A binder at this site had to suit helices and loops at once. The helices mixed leucines with histidines and glutamates, so greasy patches lay close to charged groups, while the loops offered polar side chains and backbone that could accept or donate hydrogen bonds. The target was a TIGR02647 family protein from Methylococcaceae, possibly a single domain of it, and the binder was a nanobody.

Target sequence: MPFTTLQLEELHVLNHYNQPTSMTGIKIHHTATSETIAAARRLHAKGLIDKDDGGYLTDLGREVLEKLQILLSLLA

Starting nanobody: QVQLVESGGGLVQPGGSLRLSCAASGIDINNDAMGWYRQAPGKQRELVARSLAVFGTVYADSVKGRFTISRDNDKSTVYLQMNSLKPEDTAVYYCNIDYYGDDDNDIGSSWGQGTQVTVSS

Predicted complex (target, then binder):
Amino acid sequence: MPFTTLQLEELHVLNHYNQPTSMTGIKIHHTATSETIAAARRLHAKGLIDKDDGGYLTDLGREVLEKLQILLSLLA
Amino acid sequence: QVQLVESGGGLVQPGGSLRLSCAASGIDINNDAMGWYRQAPGKQRELVARSLAVFGTVYADSVKGRFTISRDNDKSTVYLQMNSLKPEDTAVYYCNIDYYGDDDNDIGSSWGQGTQVTVSS
């Protein structure tokens, strides 16, 4: 089954954690698009990030991101 | 601050075509979500199409098969090809980018000024 449009939005948000760019995590600002804000909330509800507007990856979130990065590097 | 410049709007008859352009000045858009939203009189702004970079594209159901978003990362520009236009497509079309904001890892948004598309006889 292909990824749904909602899942694509979630993958895009999750991929922002790809860099060690924040000592405090990532913040999805309230001025972001409603699609991005909602994707972050879904990632939080799935237990992948520790706040509904970003924050840090959970242990599960880190595992998922690592698998995503492997897929992107091999299939790019 | 990211600045977005839209162009390509206008008046067109039903069944016609238009191509909108949105140039983002001074930034690399390779990994940013960019897209088009529209707002008709008396309605809320709605998603039309978004490019999620390597993750693909998203279209509103009402435009699937008629509109195509494309991206030229070398020119930091996003396009919206609109075919088979209908009166219901009449709206102001806004370009948008979600990007890292000021302090490292904040993801915020920037919007263009809007370009009018009018589909009428």
């Amino acid at each position: 089954m292909p990824f749904t449009t909602l899942q694509l939005e979630e993958l895009h948000v999750l991929n922002h954690y790809n860099q060690p760019t924040s000592m405090t995590g990532i913040k999805i600002h309230h001025t972001a698009t409603s699609e991005t804000i909602a994707a972050a909330r879904r990632l939080h509800a799935k237990g992948l990030i520790d706040k509904d507007d970003g924050g840090y990856l959970t242990d599960l979130g880190r595992e998922v991101l690592e698998k995503l990065q492997i897929l992107l590097s091999l299939l790019a | 601050q990211v600045q977005l410049v839209e162009s390509g709007g206008g008046l067109v008859q039903p069944g016609g075509s238009l191509r909108l352009s949105c140039a983002a000045s001074g930034i690399d858009i390779n990994n940013d979500a960019m897209g088009w939203y529209r707002q008709a009189p008396g309605k809320q702004r709605e998603l039309v199409a978004r490019s999620l970079a390597v993750f693909g594209t998203v279209y509103a159901d009402s435009v699937k098969g008629r509109f195509t978003i494309s991206r030229d990362n070398d020119k930091s520009t996003v396009y919206l090809q609109m075919n088979s236009l209908k009166p219901e497509d009449t709206a102001v079309y806004y370009c948008n980018i979600d990007y890292y904001g000021d302090d490292d890892n904040d993801i915020g948004s920037s919007w263009g000024q809007g370009t009018q598309v009018t589909v009428s006889s």

Residues are numbered sequentially along each chain, without an antibody numbering scheme. All structures and binding effects here were computed, by modelling each interface and scoring it, and none was measured.

At the start, the nanobody's CDR2 lay against the target's helices, while CDR3 ran alongside the target loop around K27 and H29. Framework residue Y37 hydrogen-bonded to target E35, and the backbone of CDR1 residue N31 to target H12. Each variant was built on, and compared with, the best design up to that point, called the working design.

The variant L52N/I107L was predicted to weaken binding. In CDR2, L52 had packed against target L8, E9 and H12, whereas the polar asparagine only grazed H12. In CDR3, leucine at 107 kept the backbone hydrogen bonds to target K27 and H29 and still touched H16 and I28, trading I26 for V13 and T36. The lost packing at 52 was a plausible cause, but the replacements came together and several contacts shifted elsewhere.

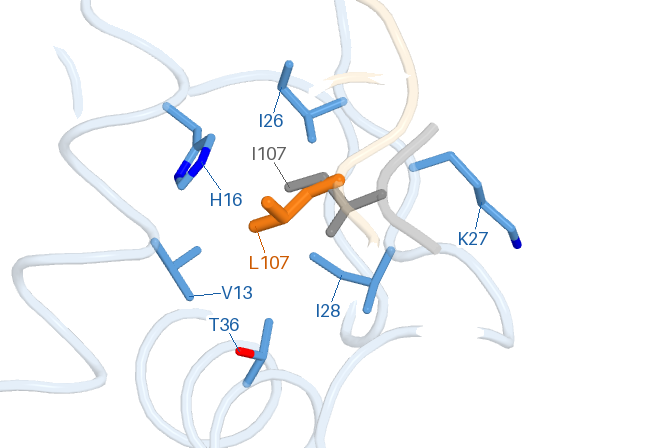
I107L is shown near target V13, H16, I26, I28 and T36, with the old side chain gray, the new one orange and target residues blue. In every panel, a dashed line is a polar contact in that particular model; the description keeps to bonds found in a majority of the models.

With Y100F/S109G, both in CDR3, predicted binding improved. Y100 had rested on target H16 and hydrogen-bonded to its backbone. Phenylalanine gave up that bond but spread its contacts over H16, Q19 and I26. S109 had touched target A32, while glycine formed backbone hydrogen bonds with T31, and binder D98 now packed against A32. Broader ring contact or a closer backbone approach could have helped, and the pair became part of the working design.

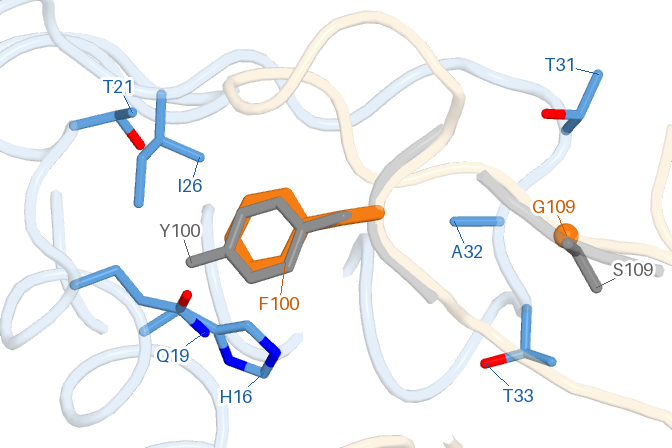
Y100F and S109G are shown with target H16, Q19, I26, T31 and A32.

R50T/N105Y was far inferior by the score. R50, in CDR2, had made a salt bridge with target E9 and hydrogen bonds to T33 and T36, and the short threonine kept no lasting contact. In CDR3, tyrosine at 105 preserved the backbone bond to target K27 but merely leaned on T24, where asparagine had hydrogen-bonded to T21 and T24. Losing the arginine's network seemed the larger chemical change, though this variant could not apportion the effect.

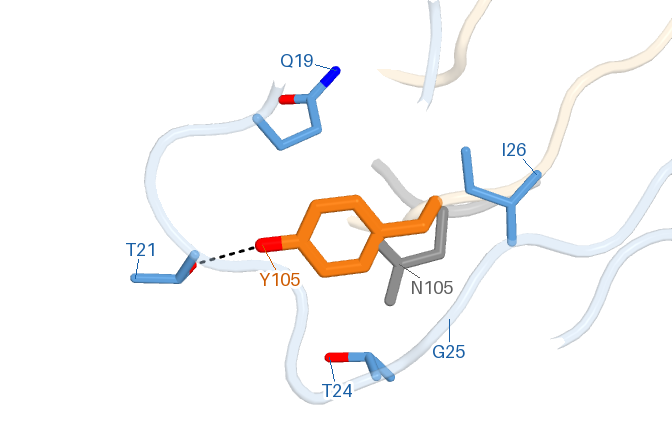
N105Y is shown beside target T21, T24, G25 and I26.

L52I made the modelled interaction weaker. Isoleucine touched the same target residues as leucine, L8, E9 and H12, so the contacts did not explain the result. It branches closer to the backbone and may have fitted the helix surface less comfortably.

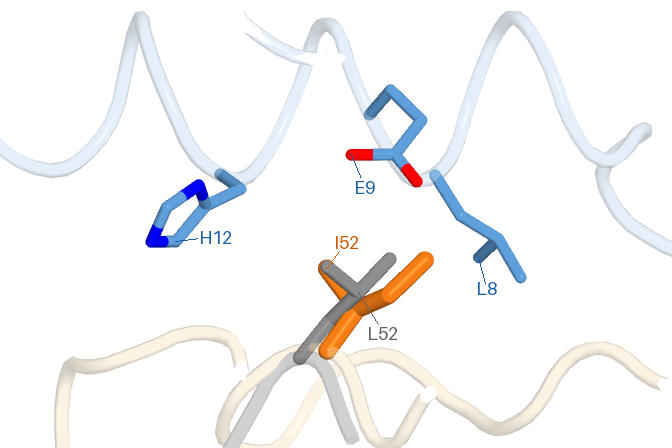
L52I is shown against target L8, E9 and H12.

D106T, in CDR3, was predicted to boost binding greatly. The aspartate had packed against target H29 and hydrogen-bonded to it. Threonine lost that bond but packed against both K27 and H29. A carboxylate is costly to strip of water, so a neutral side chain with a methyl group may have sat more easily against this loop, even beside a lysine. T106 joined the working design.

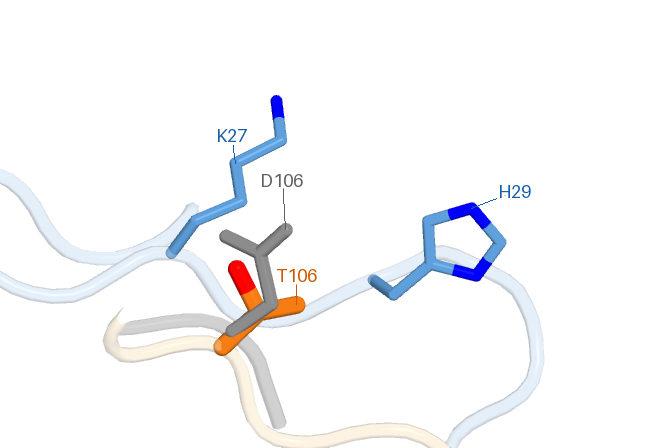
D106T is shown with target K27 and H29.

F55R, in CDR2, sharply reduced predicted binding. The phenylalanine had contacted target L11, H12, N15, L68 and L72, and arginine kept only H12 and N15. Binder A33 gained a contact with H12, while binder N31 lost its bond to it. The charged side chain had left all three leucines, which suggested that covering this hydrophobic patch mattered.

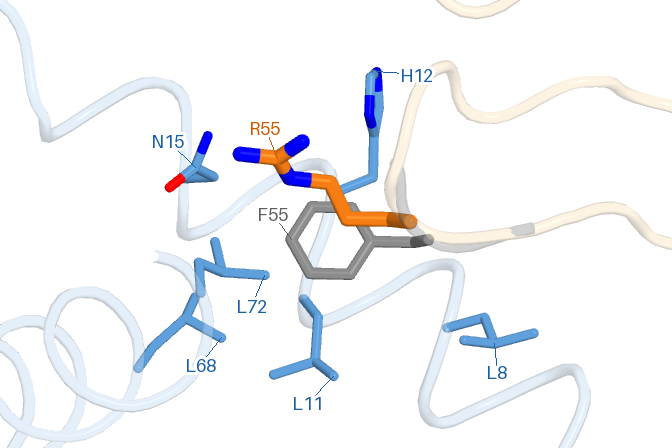
F55R is shown among target L11, H12, N15, L68 and L72.

R50Y was inferior by the score. Tyrosine hydrogen-bonded to target E9 and packed against E35, but the salt bridge and the bonds to T33 and T36 were gone. Arginine carries a positive charge and can donate hydrogen bonds in several directions, a combination that a lone hydroxyl apparently could not replace.

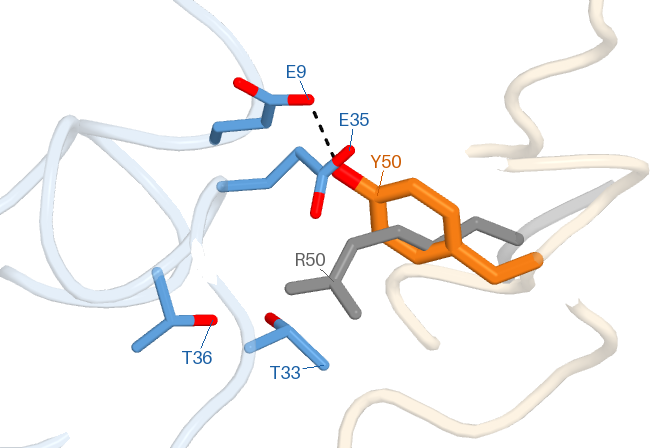
R50Y is shown with target E9, T33, E35 and T36.

N105G left predicted binding essentially unchanged. Glycine lost the asparagine's hydrogen bond to target T24, and binder T106 slipped off K27, but the backbone bond from position 105 to K27 survived. The asparagine side chain therefore seemed to add little. With no gain, the working design kept N105.

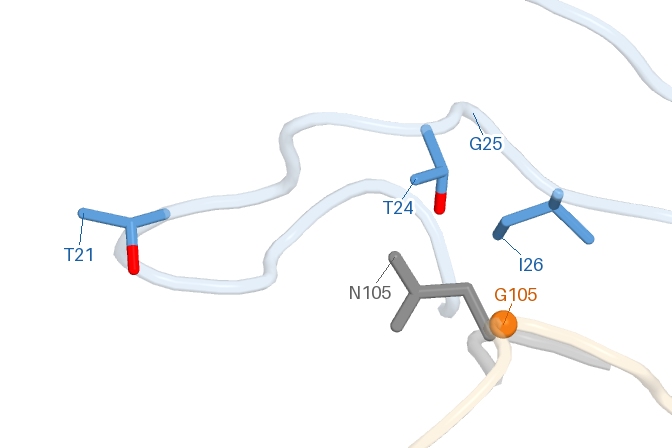
N105G is shown beside target T21, T24, G25 and I26.

F55H/V58S, both in CDR2, was predicted to diminish binding severely. F55 had covered the target's leucine patch, and V58 had rested on target T5. The variant could not be placed reliably on the target, so its contacts were unknown. Both replacements made nonpolar side chains more polar, which may have undermined CDR2's hold, but neither could be blamed alone.

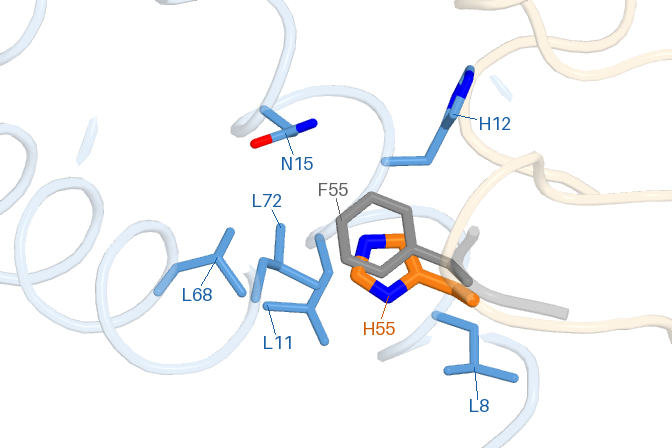
F55H is shown laid onto the working design's pose, near target L11, H12, N15, L68 and L72.

With I107T, the modelled interaction became much weaker. Threonine retained the backbone bonds to target K27 and H29, but packed against I28 where the working design's isoleucine had packed against H16. New backbone bonds, from binder N31 to target H16 and from binder G109 to target T31, did not compensate. Position 107 appeared to need a larger hydrophobic side chain as well as a paired backbone.

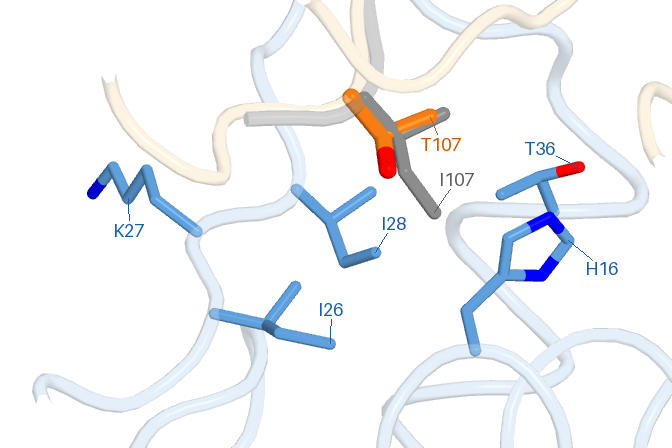
I107T is shown with target H16, I26, K27, I28 and T36.

F55M came out about level by the score. Methionine reached the same target residues as phenylalanine, including L11, L68 and L72. Around target H12, binder A33 and L52 gained backbone hydrogen bonds as N31 lost its own. The patch seemed to need nonpolar bulk without requiring an aromatic ring. The working design retained F55.

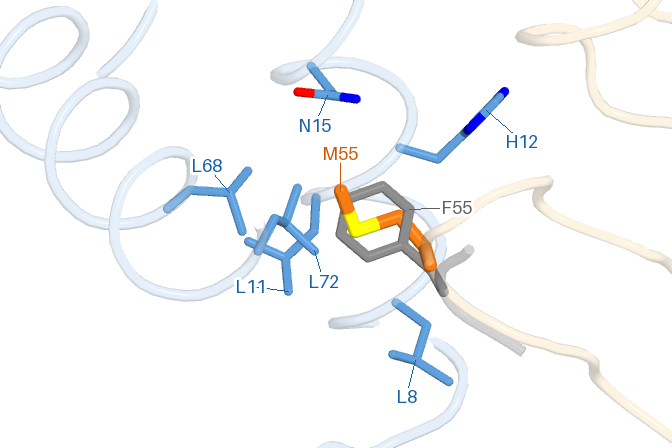
F55M is shown against target L11, H12, N15, L68 and L72.

F100H/G109M was predicted to weaken binding substantially. Histidine kept the phenylalanine's contacts with target H16 and I26, added Q19, and hydrogen-bonded to H16 and Q19. Methionine touched target T31, A32 and T33, but the glycine's backbone bond to T31 vanished, as did binder D98's packing on A32. More contacts did not mean a better design. Burying a polar ring or crowding the loop might have been responsible.

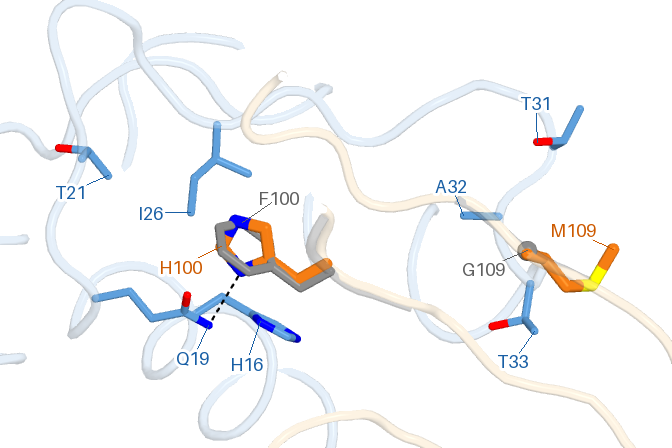
F100H and G109M are shown with target H16, Q19, I26, T31, A32 and T33.

D32N, in CDR1, reduced predicted binding. Aspartate and asparagine both only brushed target H12 and H16, so direct contacts offered no explanation. The negative charge may have been useful near those histidines, or may have helped shape the nanobody's own loop. The working design kept D32.

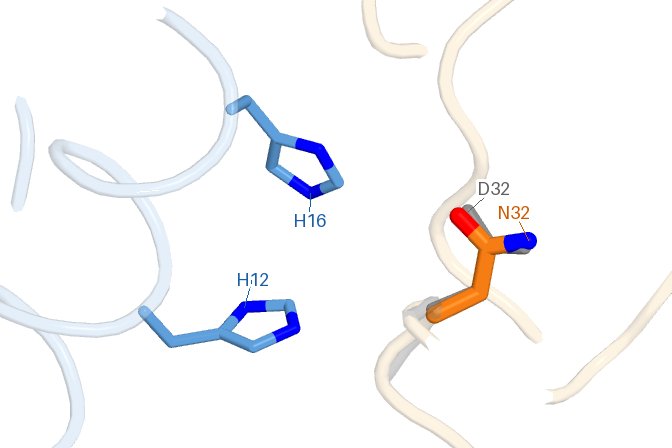
D32N is shown near target H12 and H16.

For F55E, predicted binding fell. Glutamate still packed against target L11 and H12 and made hydrogen bonds to H12 and N15, but lost the phenylalanine's contacts with L68 and L72. The bonds from the binder backbone to H12 shifted just as they had with methionine, which pointed to the side chain itself as the difference. The new polar bonds may have softened the loss relative to arginine, without making up for the uncovered leucines.

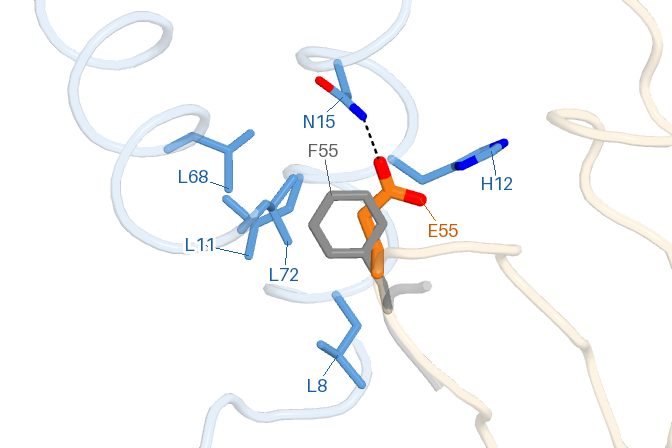
F55E is shown among target L11, H12, N15, L68 and L72.

G108Y, in CDR3, was predicted to strengthen binding. Glycine had only skimmed target H29, T31 and A32, whereas tyrosine packed against H29. A broad ring suits the flat side chain of a histidine, and it probably added useful contact area, as no other contact changed. Y108 was carried into the working design.

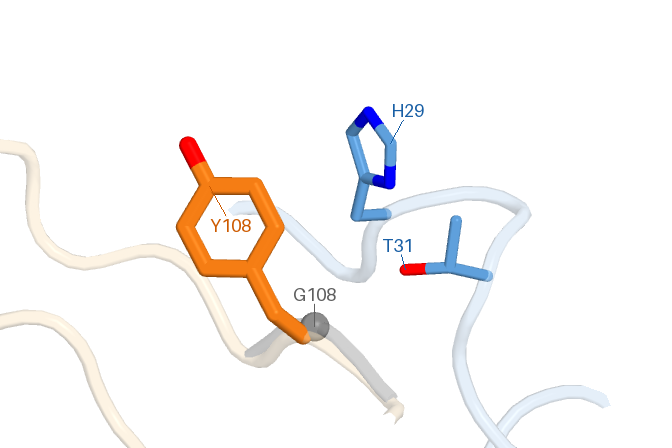
G108Y is shown beside target H29 and T31.

A33P/F100L proved inferior by the score. In CDR1, proline packed against target H12, which alanine had hardly reached. At 100, leucine lost the phenylalanine's packing on target H16 and I26 and only brushed H16 and Q19. Binder R50, N96 and N105 picked up contacts elsewhere, but these did not offset the change. The missing ring was a reasonable suspect, although proline's constraint on the backbone could also have contributed.

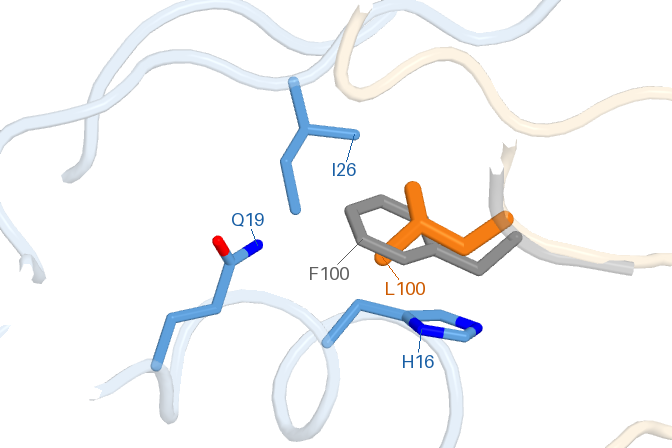
F100L is shown with target H16, Q19 and I26.

The best design overall carried Y100F/D106T/G108Y/S109G, all in CDR3. It was far superior to the starting nanobody by the score, and its interface was predicted with confidence.

Final nanobody: QVQLVESGGGLVQPGGSLRLSCAASGIDINNDAMGWYRQAPGKQRELVARSLAVFGTVYADSVKGRFTISRDNDKSTVYLQMNSLKPEDTAVYYCNIDYFGDDDNTIYGSWGQGTQVTVSS

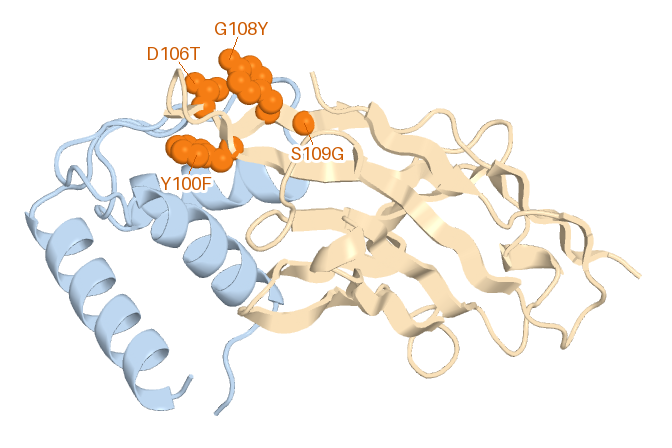
The final complex is shown with the target pale blue, the binder pale orange and the side chains that differ from the start as orange spheres.

On the target's helices, the predictions favored a large nonpolar side chain, phenylalanine or methionine, at binder position 55 to cover target L11, L68 and L72. They also favored leucine at 52 against target L8, E9 and H12, and arginine at 50 to link target E9, T33 and T36. Binder D98 and Y37 supplied further hydrogen bonds around target T33, E35 and T36, though neither was varied.

Along the target's loop, they favored a CDR3 backbone paired with target K27 and H29, with isoleucine at binder position 107, threonine at 106 and tyrosine at 108. The asparagine side chain at 105 was dispensable. Phenylalanine at 100, over target H16 and I26, and glycine at 109, beside target T31, were supported only as a pair. The changes to avoid, by these predictions, were a charge at binder position 55, a small polar residue at 107, isoleucine at 52, and loss of the charge at 50 or 32.